Substitutions in a minibinder against hypoxanthine phosphoribosyltransferase

The target is hypoxanthine phosphoribosyltransferase.

Target sequence: MRETDLGADLESVLITKEEIDAKLEELAAKIDAAYADKELLLVGVLKGAVMVMADLARALSSPVTMDWMAVSSYGAGTQSSGVVRILKDLDVDIKGRHVLIVEDIIDSGLTLSWLLSNLGSREPASIRVCTLLRKPDAAKVDIDVEWVGFDIPNEFVVGYGLDYAEKYRNLPFVGTLAPHVYSD

Starting binder sequence: SDELLSEEQRELIIETAEILEQYFGDRMTPEERRILRRILRRVESGSATESDRHEFFDAFKRVVMRR

Predicted complex (target, then binder):
Amino acid sequence: MRETDLGADLESVLITKEEIDAKLEELAAKIDAAYADKELLLVGVLKGAVMVMADLARALSSPVTMDWMAVSSYGAGTQSSGVVRILKDLDVDIKGRHVLIVEDIIDSGLTLSWLLSNLGSREPASIRVCTLLRKPDAAKVDIDVEWVGFDIPNEFVVGYGLDYAEKYRNLPFVGTLAPHVYSD
Amino acid sequence: SDELLSEEQRELIIETAEILEQYFGDRMTPEERRILRRILRRVESGSATESDRHEFFDAFKRVVMRR
């Protein structure tokens, strides 16, 4: 899907495909160095992290394994309810494993904070976080994120796995939506 | 035991399969497509089980990791 296919719905392109690709190569090199001689398990949260997980995994030089979680909350999401349900847990035992959580975006940090606490209680050898995007101005908790692709303004973003109402997820870039698309 | 999936778990598989087809469809082998189609039919009929979920996500991981 190209930028011009969106017409007036797209307000701007915030991060181009080329910028994402270059950033993922940079992050992959840092992660390869940090996990030299260690077996790395990548953990992603469905569904938004699929693109960044796939592209990062292919950019890494070391062999990695991959697993996924899916979580849900009562009502509209984890930020509002604080209750998290596991729809799909990891299939692998992470005790003693080196775990890297890979996120598409961290905004409030509430879901990630829950995930770190839950997975941390399973006694991994290490647990660290990589995110493509972070909204520092939206943060509600303080989380140590080892690798950050881009800090972005607190705006509504879509593309590269990020959706609005199951739309725009397949854009190869990160863009902002015009306000009329998501009116209050 | 091999328990039936909940409605939310079935919805997750349907949505994840749509993403897989949309982004990685050209990377799936004929065998993987056959497996996913069989599992999706069981999901749609309400007969899918935890074993189907494991098999689906095993195929999902292979396709996503393929270069």
């Amino acid at each position: 899907m190209r930028e011009t296919d969106l017409g007036a719905d797209l307000e701007s392109v915030l991060i181009t495909k080329e910028e994402i690709d270059a950033k993922l190569e940079e992050l992959a090199a840092k992660i390869d160095a940090a996990y030299a001689d260690k077996e790395l398990l990548l953990v992603g949260v469905l569904k938004g992290a699929v693109m960044v997980m796939a592209d990062l995994a292919r950019a890494l030089s070391s062999p990695v394994t991959m697993d996924w979680m899916a979580v849900s909350s009562y009502g509209a999401g984890t930020q509002s309810s604080g209750v998290v349900r596991i729809l799909k847990d990891l299939d692998v035992d992470i005790k003693g494993r080196h775990v890297l959580i890979v996120e598409d975006i961290i905004d409030s940090g509430l879901t990630l904070s829950w995930l770190l606490s839950n997975l941390g209680s399973r006694e991994p050898a290490s647990i660290r976080v990589c995110t493509l995007l972070r909204k520092p101005d939206a943060a509600k908790v303080d989380i140590d994120v080892e690798w950050v692709g881009f800090d972005i303004p607190n705006e509504f973003v879509v593309g590269y796995g990020l959706d609005y109402a199951e739309k725009y997820r397949n854009l190869p870039f990160v863009g902002t939506l015009a306000p009329h698309v998501y009116s209050d | 035991s091999d328990e039936l999936l909940s409605e939310e778990q079935r919805e997750l598989i349907i949505e994840t399969a749509e993403i897989l087809e949309q982004y990685f469809g050209d990377r799936m082998t004929p065998e993987e497509r056959r497996i996913l189609r069989r599992i999706l039919r069981r999901v749609e009929s309400g007969s899918a089980t935890e074993s189907d979920r494991h098999e689906f996500f095993d195929a999902f991981k292979r396709v996503v990791m393929r270069r």

Nothing here rests on measurement: every structure and every effect on binding is a computed prediction.

Trial 1. Problem: Does predicted binding survive histidine in place of the binder's Phe57 and aspartate in place of its Met65? Solution: No, it weakens greatly, and the starting design remains the baseline. Phe57 rests against target Leu46 and Lys88, and Met65 against target Ala57, Val64 and Met66. The variant cannot be placed reliably on the target. Polar groups probably suit these largely nonpolar contacts poorly, though the two effects cannot be separated.

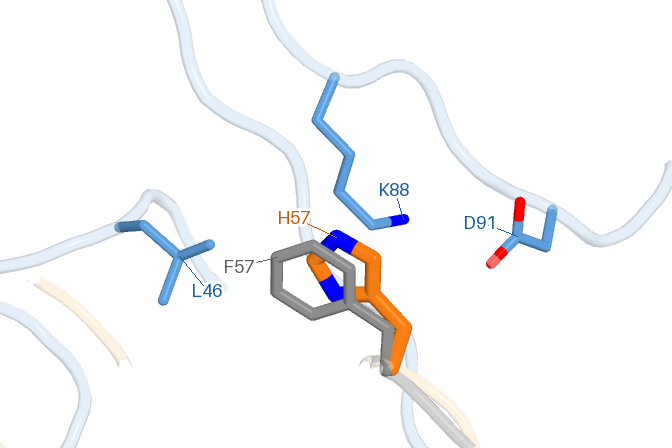
Histidine (orange) in place of Phe57 (gray), overlaid on the earlier pose, with target Leu46, Lys88 and Asp91 in blue. Here and below, any dashes link polar atoms that lie close in one sampled model; the description keeps to bonds found in a majority of the models.

Trial 2. Problem: Does a binder with glycine in place of Ala17 retain less predicted affinity than the baseline? Solution: No, it holds more and becomes the baseline. Neither residue at this first-helix position keeps a steady contact with the target. Binder His54 gains packing against target Asp91, but the contacts offer no clear explanation for the improvement.

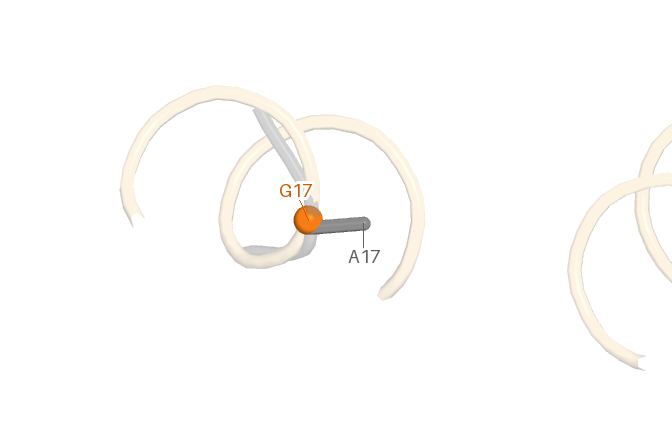
Glycine in place of Ala17, with no target residue near enough to show.

Trial 3. Problem: Would glutamate in place of Leu12 and serine in place of Arg66 strengthen the binder's grip? Solution: No, the predicted grip is far weaker, and both are dropped. Leu12 nestles against target Leu46 and Ala70, while Arg66 only grazes target Arg58. No dependable bound arrangement emerges. Burying a charge at position 12 is a plausible cause, although it is not tested alone.

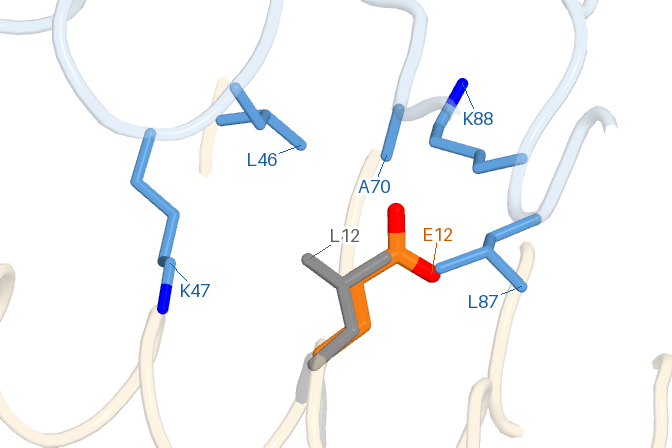
Glutamate in place of Leu12, overlaid on the earlier pose near target Leu46, Lys47 and Ala70.

Trial 4. Problem: Is tyrosine in place of the binder's Met65 bad news for binding? Solution: Yes, predicted binding suffers badly, and methionine stays. At the end of the third helix, tyrosine keeps the packing against target Val64 and Met66 and adds a hydrogen bond to that valine's backbone, but loses target Ala57. A bulky, rigid ring may fit here less easily than a flexible chain.

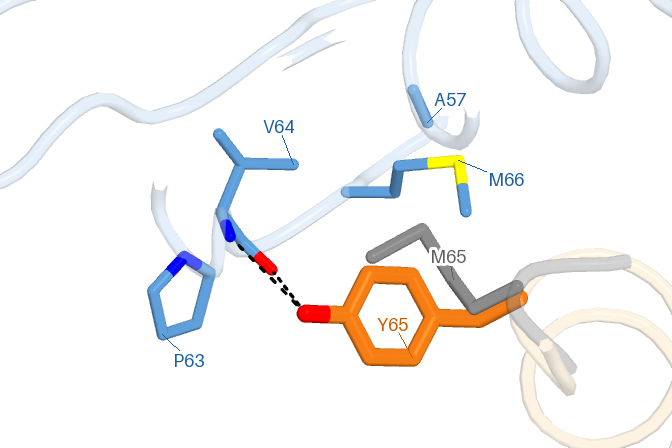
Tyrosine in place of Met65, beside target Ala57, Pro63, Val64 and Met66.

Trial 5. Problem: Does binding stay intact with glycine in place of the binder's Met65? Solution: Yes, predicted binding is about the same, and the baseline is unchanged. Methionine's packing shrinks to a light touch on target Met66. Elsewhere, binder Arg67 gains a hydrogen bond to the backbone of target Leu60, while binder Arg53 and His54 lose contacts with target Asp91. The methionine side chain appears dispensable despite its packing.

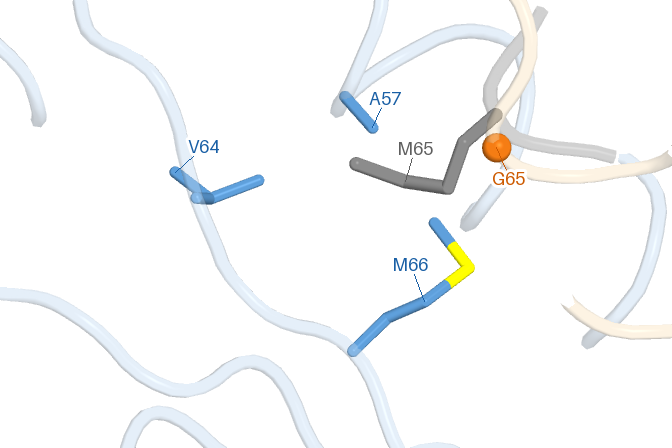
Glycine in place of Met65, beside target Ala57, Val64 and Met66.

Trial 6. Problem: Does a binder with tyrosine in place of Ile19 retain less affinity than the baseline? Solution: Yes, it is predicted to retain far less, so isoleucine stays. Both residues lie against target Lys47, Val50 and Arg169. However, binder Leu12 loses target Leu46, and binder Val64 loses target Met66. This suggests that the larger ring keeps its own neighbours while disturbing the fit elsewhere.

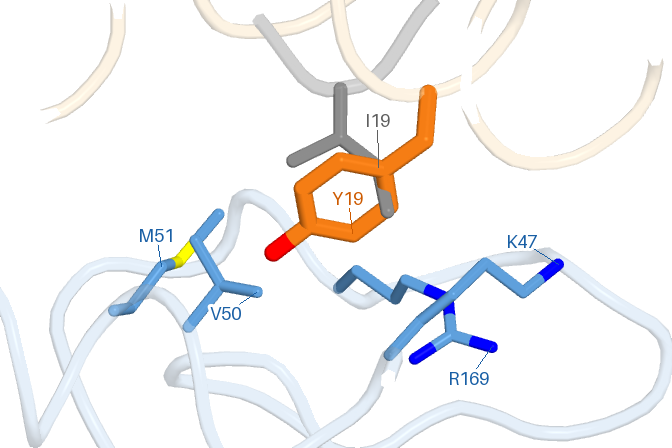
Tyrosine in place of Ile19, with target Lys47, Val50, Met51 and Arg169.

Trial 7. Problem: Would methionine in place of Leu12, tyrosine in place of Glu15 and tryptophan in place of Ile19 tighten the binder's hold? Solution: No, the modelled hold weakens sharply, and none is kept. Position 12 trades target Leu46 for Leu87, position 15 loses its salt bridge to target Lys47, and position 19 trades that lysine for target Met51. Added bulk along the first helix and the lost charge pair may both contribute.

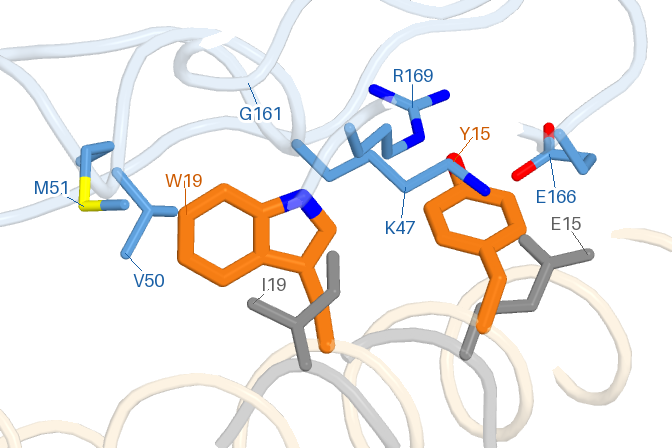
Tryptophan in place of Ile19 and tyrosine in place of Glu15, near target Lys47, Val50, Met51 and Arg169.

Trial 8. Problem: Does alanine in place of the binder's Gln22 spell trouble for binding? Solution: No, the predicted effect is roughly neutral, and the baseline keeps glutamine. Either residue only brushes target Asn170, so the glutamine's amide probably adds little.

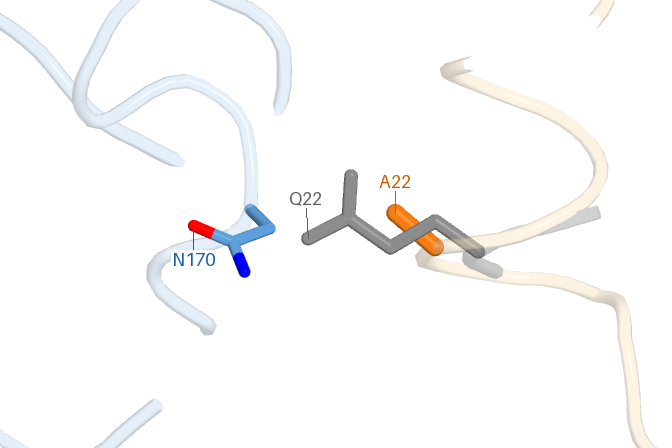
Alanine in place of Gln22, beside target Asn170.

Trial 9. Problem: Does binding withstand lysine in place of Glu8, lysine in place of Leu12 and valine in place of Phe60 on the binder? Solution: No, predicted binding falls steeply, and the baseline stands. Glu8 forms a salt bridge with target Arg85, Leu12 covers target Leu46 and Ala70, and Phe60 meets target Leu46, Val50 and Trp68. The variant has no trustworthy placement. Charge repulsion, a buried lysine and reduced packing are all possible causes.

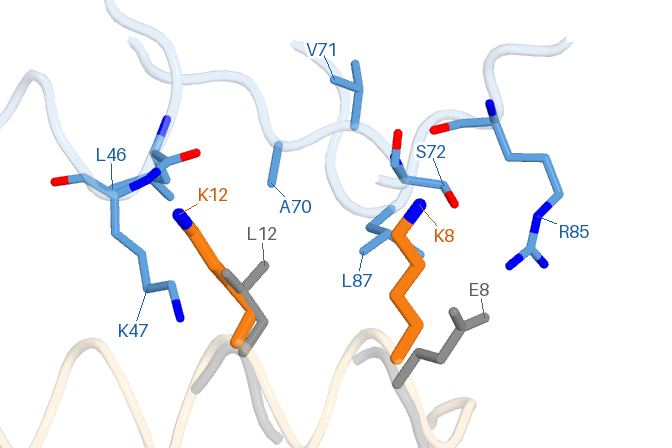
Lysine in place of both Leu12 and Glu8, overlaid on the earlier pose near target Leu46, Ala70, Arg85 and Leu87.

Trial 10. Problem: Does a binder with serine in place of Glu8, asparagine in place of Gln9 and glutamine in place of Phe57 keep less affinity than the baseline? Solution: Yes, its predicted affinity is far lower, and it is set aside. Its position on the target is uncertain. Shorter side chains may miss Glu8's salt bridge to target Arg85 and Gln9's hydrogen bond to the backbone of target Leu87, while glutamine lacks Phe57's broad nonpolar face.

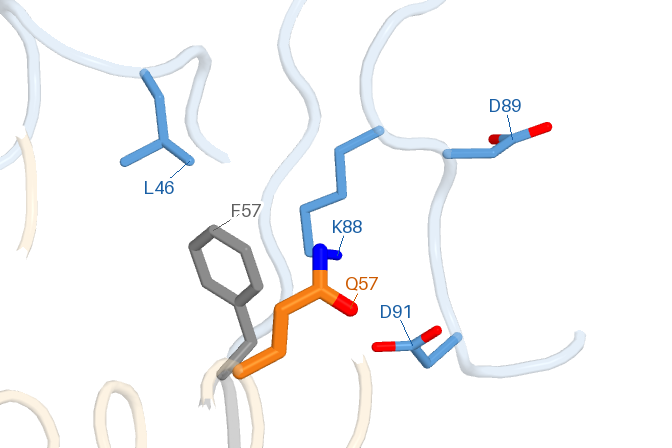
Glutamine in place of Phe57, overlaid on the earlier pose near target Leu46, Lys88, Asp89 and Asp91.

Trial 11. Problem: Would leucine in place of Phe57 strengthen the binder's grip? Solution: No, the predicted grip weakens greatly, and phenylalanine stays. This substitution alone leaves no convincing bound structure. Since leucine is also hydrophobic, the site formed by target Leu46 and Lys88 seems to need more, perhaps the reach and flat surface of the ring.

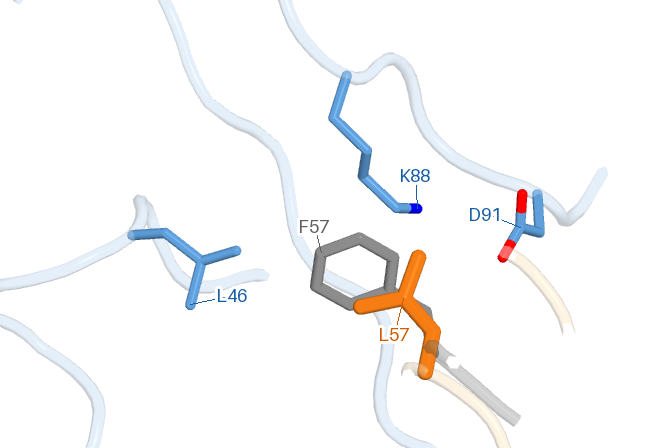
Leucine in place of Phe57, with target Leu46, Lys88 and Asp91.

Trial 12. Problem: Are alanine in place of Leu40, methionine in place of Arg53 and glycine in place of Met65 bad news for the binder? Solution: No, predicted binding rises, and all three enter the baseline. Arg53 pairs with target Asp91 but sits near the like charge of target Lys88. Methionine gives up the salt bridge and packs against that lysine, plausibly relieving repulsion. Position 40, in the second helix, has no steady target contact, and Gly65 is about neutral alone in trial 5. Binder Glu8 also gains a hydrogen bond to target Ser72, and the backbone of binder Arg66 gains one to target Arg58. No single substitution can take the credit.

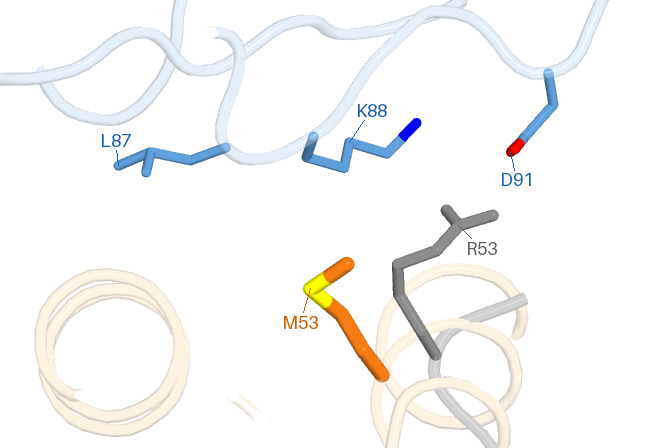
Methionine in place of Arg53, beside target Leu87, Lys88 and Asp91.

Trial 13. Problem: Does binding survive tyrosine in place of the binder's Val63 and leucine in place of its Arg66? Solution: No, computed binding is much weaker, and neither is kept. Position 63 loses its faint contact with target Arg58. Position 66 loses its backbone hydrogen bond to that arginine and lies against target Ala57 and Met66 instead. The binder's tail may be rearranging unfavorably despite the new packing.

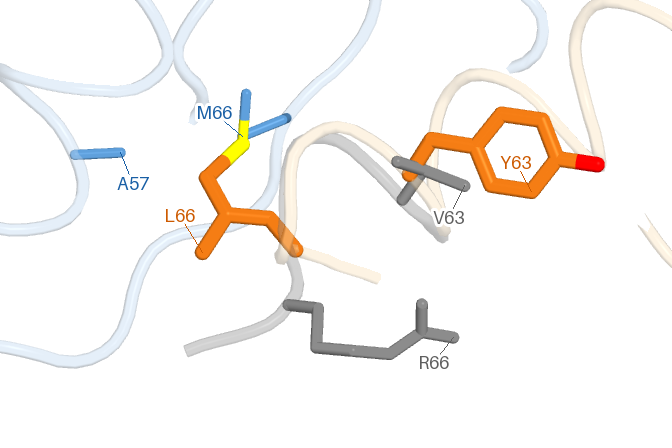
Leucine in place of Arg66 and tyrosine in place of Val63, with target Ala57 and Met66.

Trial 14. Problem: Does a binder with arginine in place of Phe57 and valine in place of Phe60 retain less affinity than the baseline? Solution: Yes, far less is predicted, and both phenylalanines stay. With these two rings over target Leu46 removed, no reliable complex emerges. Arginine may be repelled by target Lys88, and valine may be too short to reach target Val50 and Trp68.

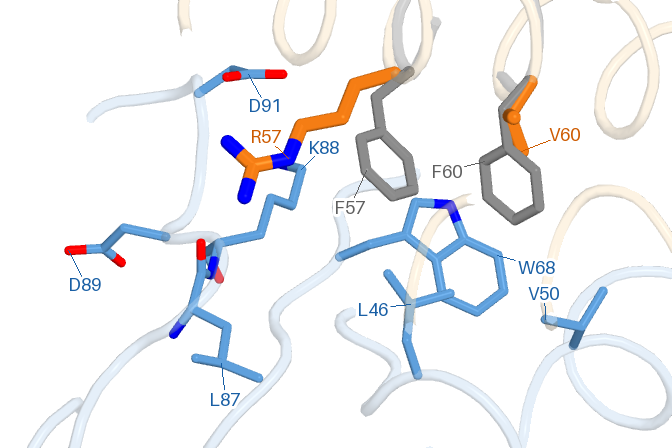
Valine in place of Phe60 and arginine in place of Phe57, overlaid on the earlier pose near target Leu46, Val50, Trp68 and Lys88.

Trial 15. Problem: Would glutamine in place of Glu15 and glutamate in place of Phe57 improve the binder's hold? Solution: No, the predicted hold is far weaker, and the baseline stands. Neutral glutamine cannot reproduce the salt bridge to target Lys47, and glutamate would bring a charge toward nonpolar target Leu46. Either could matter, but the variant's placement is too uncertain to tell.

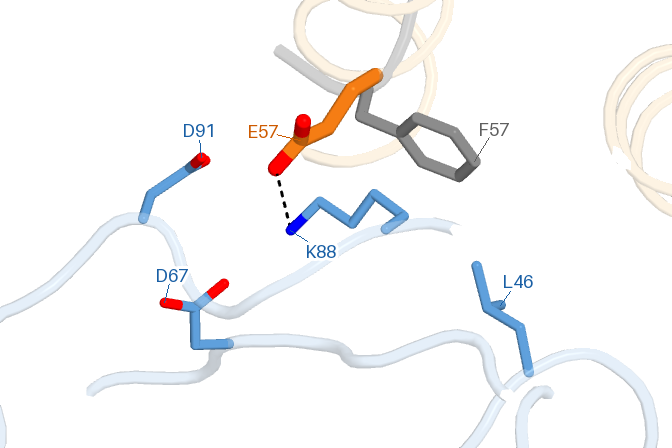
Glutamate in place of Phe57, with target Leu46, Asp67, Lys88 and Asp91.

Trial 16. Problem: Are aspartate in place of Phe57, tryptophan in place of Gly65 and glutamate in place of Arg66 bad news for the binder? Solution: Yes, predicted binding suffers severely, and all are discarded. Asp57 forms a salt bridge with target Lys88 and a hydrogen bond with target Trp68, but loses target Leu46 and sits near the target's acidic Asp67 and Asp91. Trp65 packs broadly, including against target Met53 and Trp68, while Glu66 loses the backbone bond to target Arg58. Binder Leu12 also leaves target Leu46. The new contacts apparently cannot offset the repulsion and the losses.

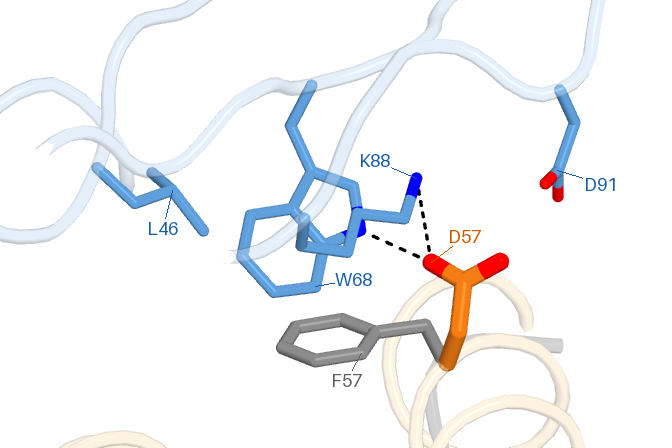
Aspartate in place of Phe57, with target Leu46, Trp68, Lys88 and Asp91.

Trial 17. Problem: Does binding survive asparagine in place of the binder's Tyr23 and alanine in place of its Val43? Solution: Yes, predicted binding improves, and both join the baseline. Tyr23 packs against target Met51 and Asn170 and hydrogen bonds to the backbone of target Arg169 and Asn170. Asparagine keeps only the Met51 contact. Position 43, in the second helix, has no lasting target contact before or after. The contacts do not explain the gain, and neither substitution is tested alone.

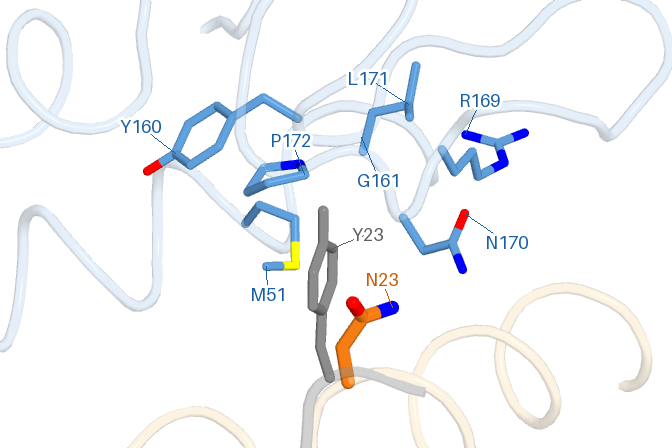
Asparagine in place of Tyr23, near target Met51, Arg169 and Asn170.

The design from trial 17 is the best overall and is predicted to bind far better than the start, with a confidently modelled interface. It carries Gly17, Asn23, Ala40, Ala43, Met53 and Gly65.

Final binder sequence: SDELLSEEQRELIIETGEILEQNFGDRMTPEERRILRRIARRAESGSATESDMHEFFDAFKRVVGRR

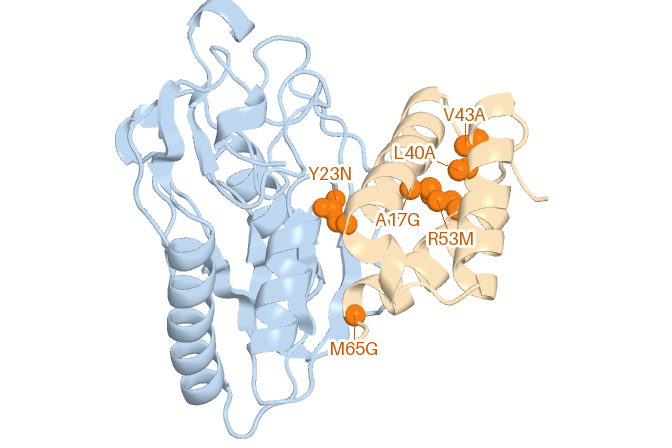
The final complex, with the target pale blue, the binder pale orange and the side chains that differ from the start as orange spheres.

The predictions favor a binder whose first and third helices cover target Leu46, Val50, Ala54 and Trp68 with well-fitted nonpolar side chains: aliphatic Leu12, Ile19 and Val64, and aromatic Phe24, Phe57 and Phe60. The evidence is most direct for Phe57 and Ile19, where single substitutions are very costly. The others rest on combined substitutions or on contacts alone.

Around this core, the favored design pairs binder Glu8 with target Arg85, binder Glu15 with target Lys47, and binder Lys61 with target Asp67 and Asp91, while binder Gln9 bonds to the backbone of target Leu87. It also has an uncharged methionine beside target Lys88 and smaller residues at binder positions 17, 23, 40, 43 and 65, although only Gly17 is shown to help alone. The predictions argue against replacing Phe57, even with leucine, against large rings at binder positions 19 and 65 and, less directly, against charges facing target Leu46.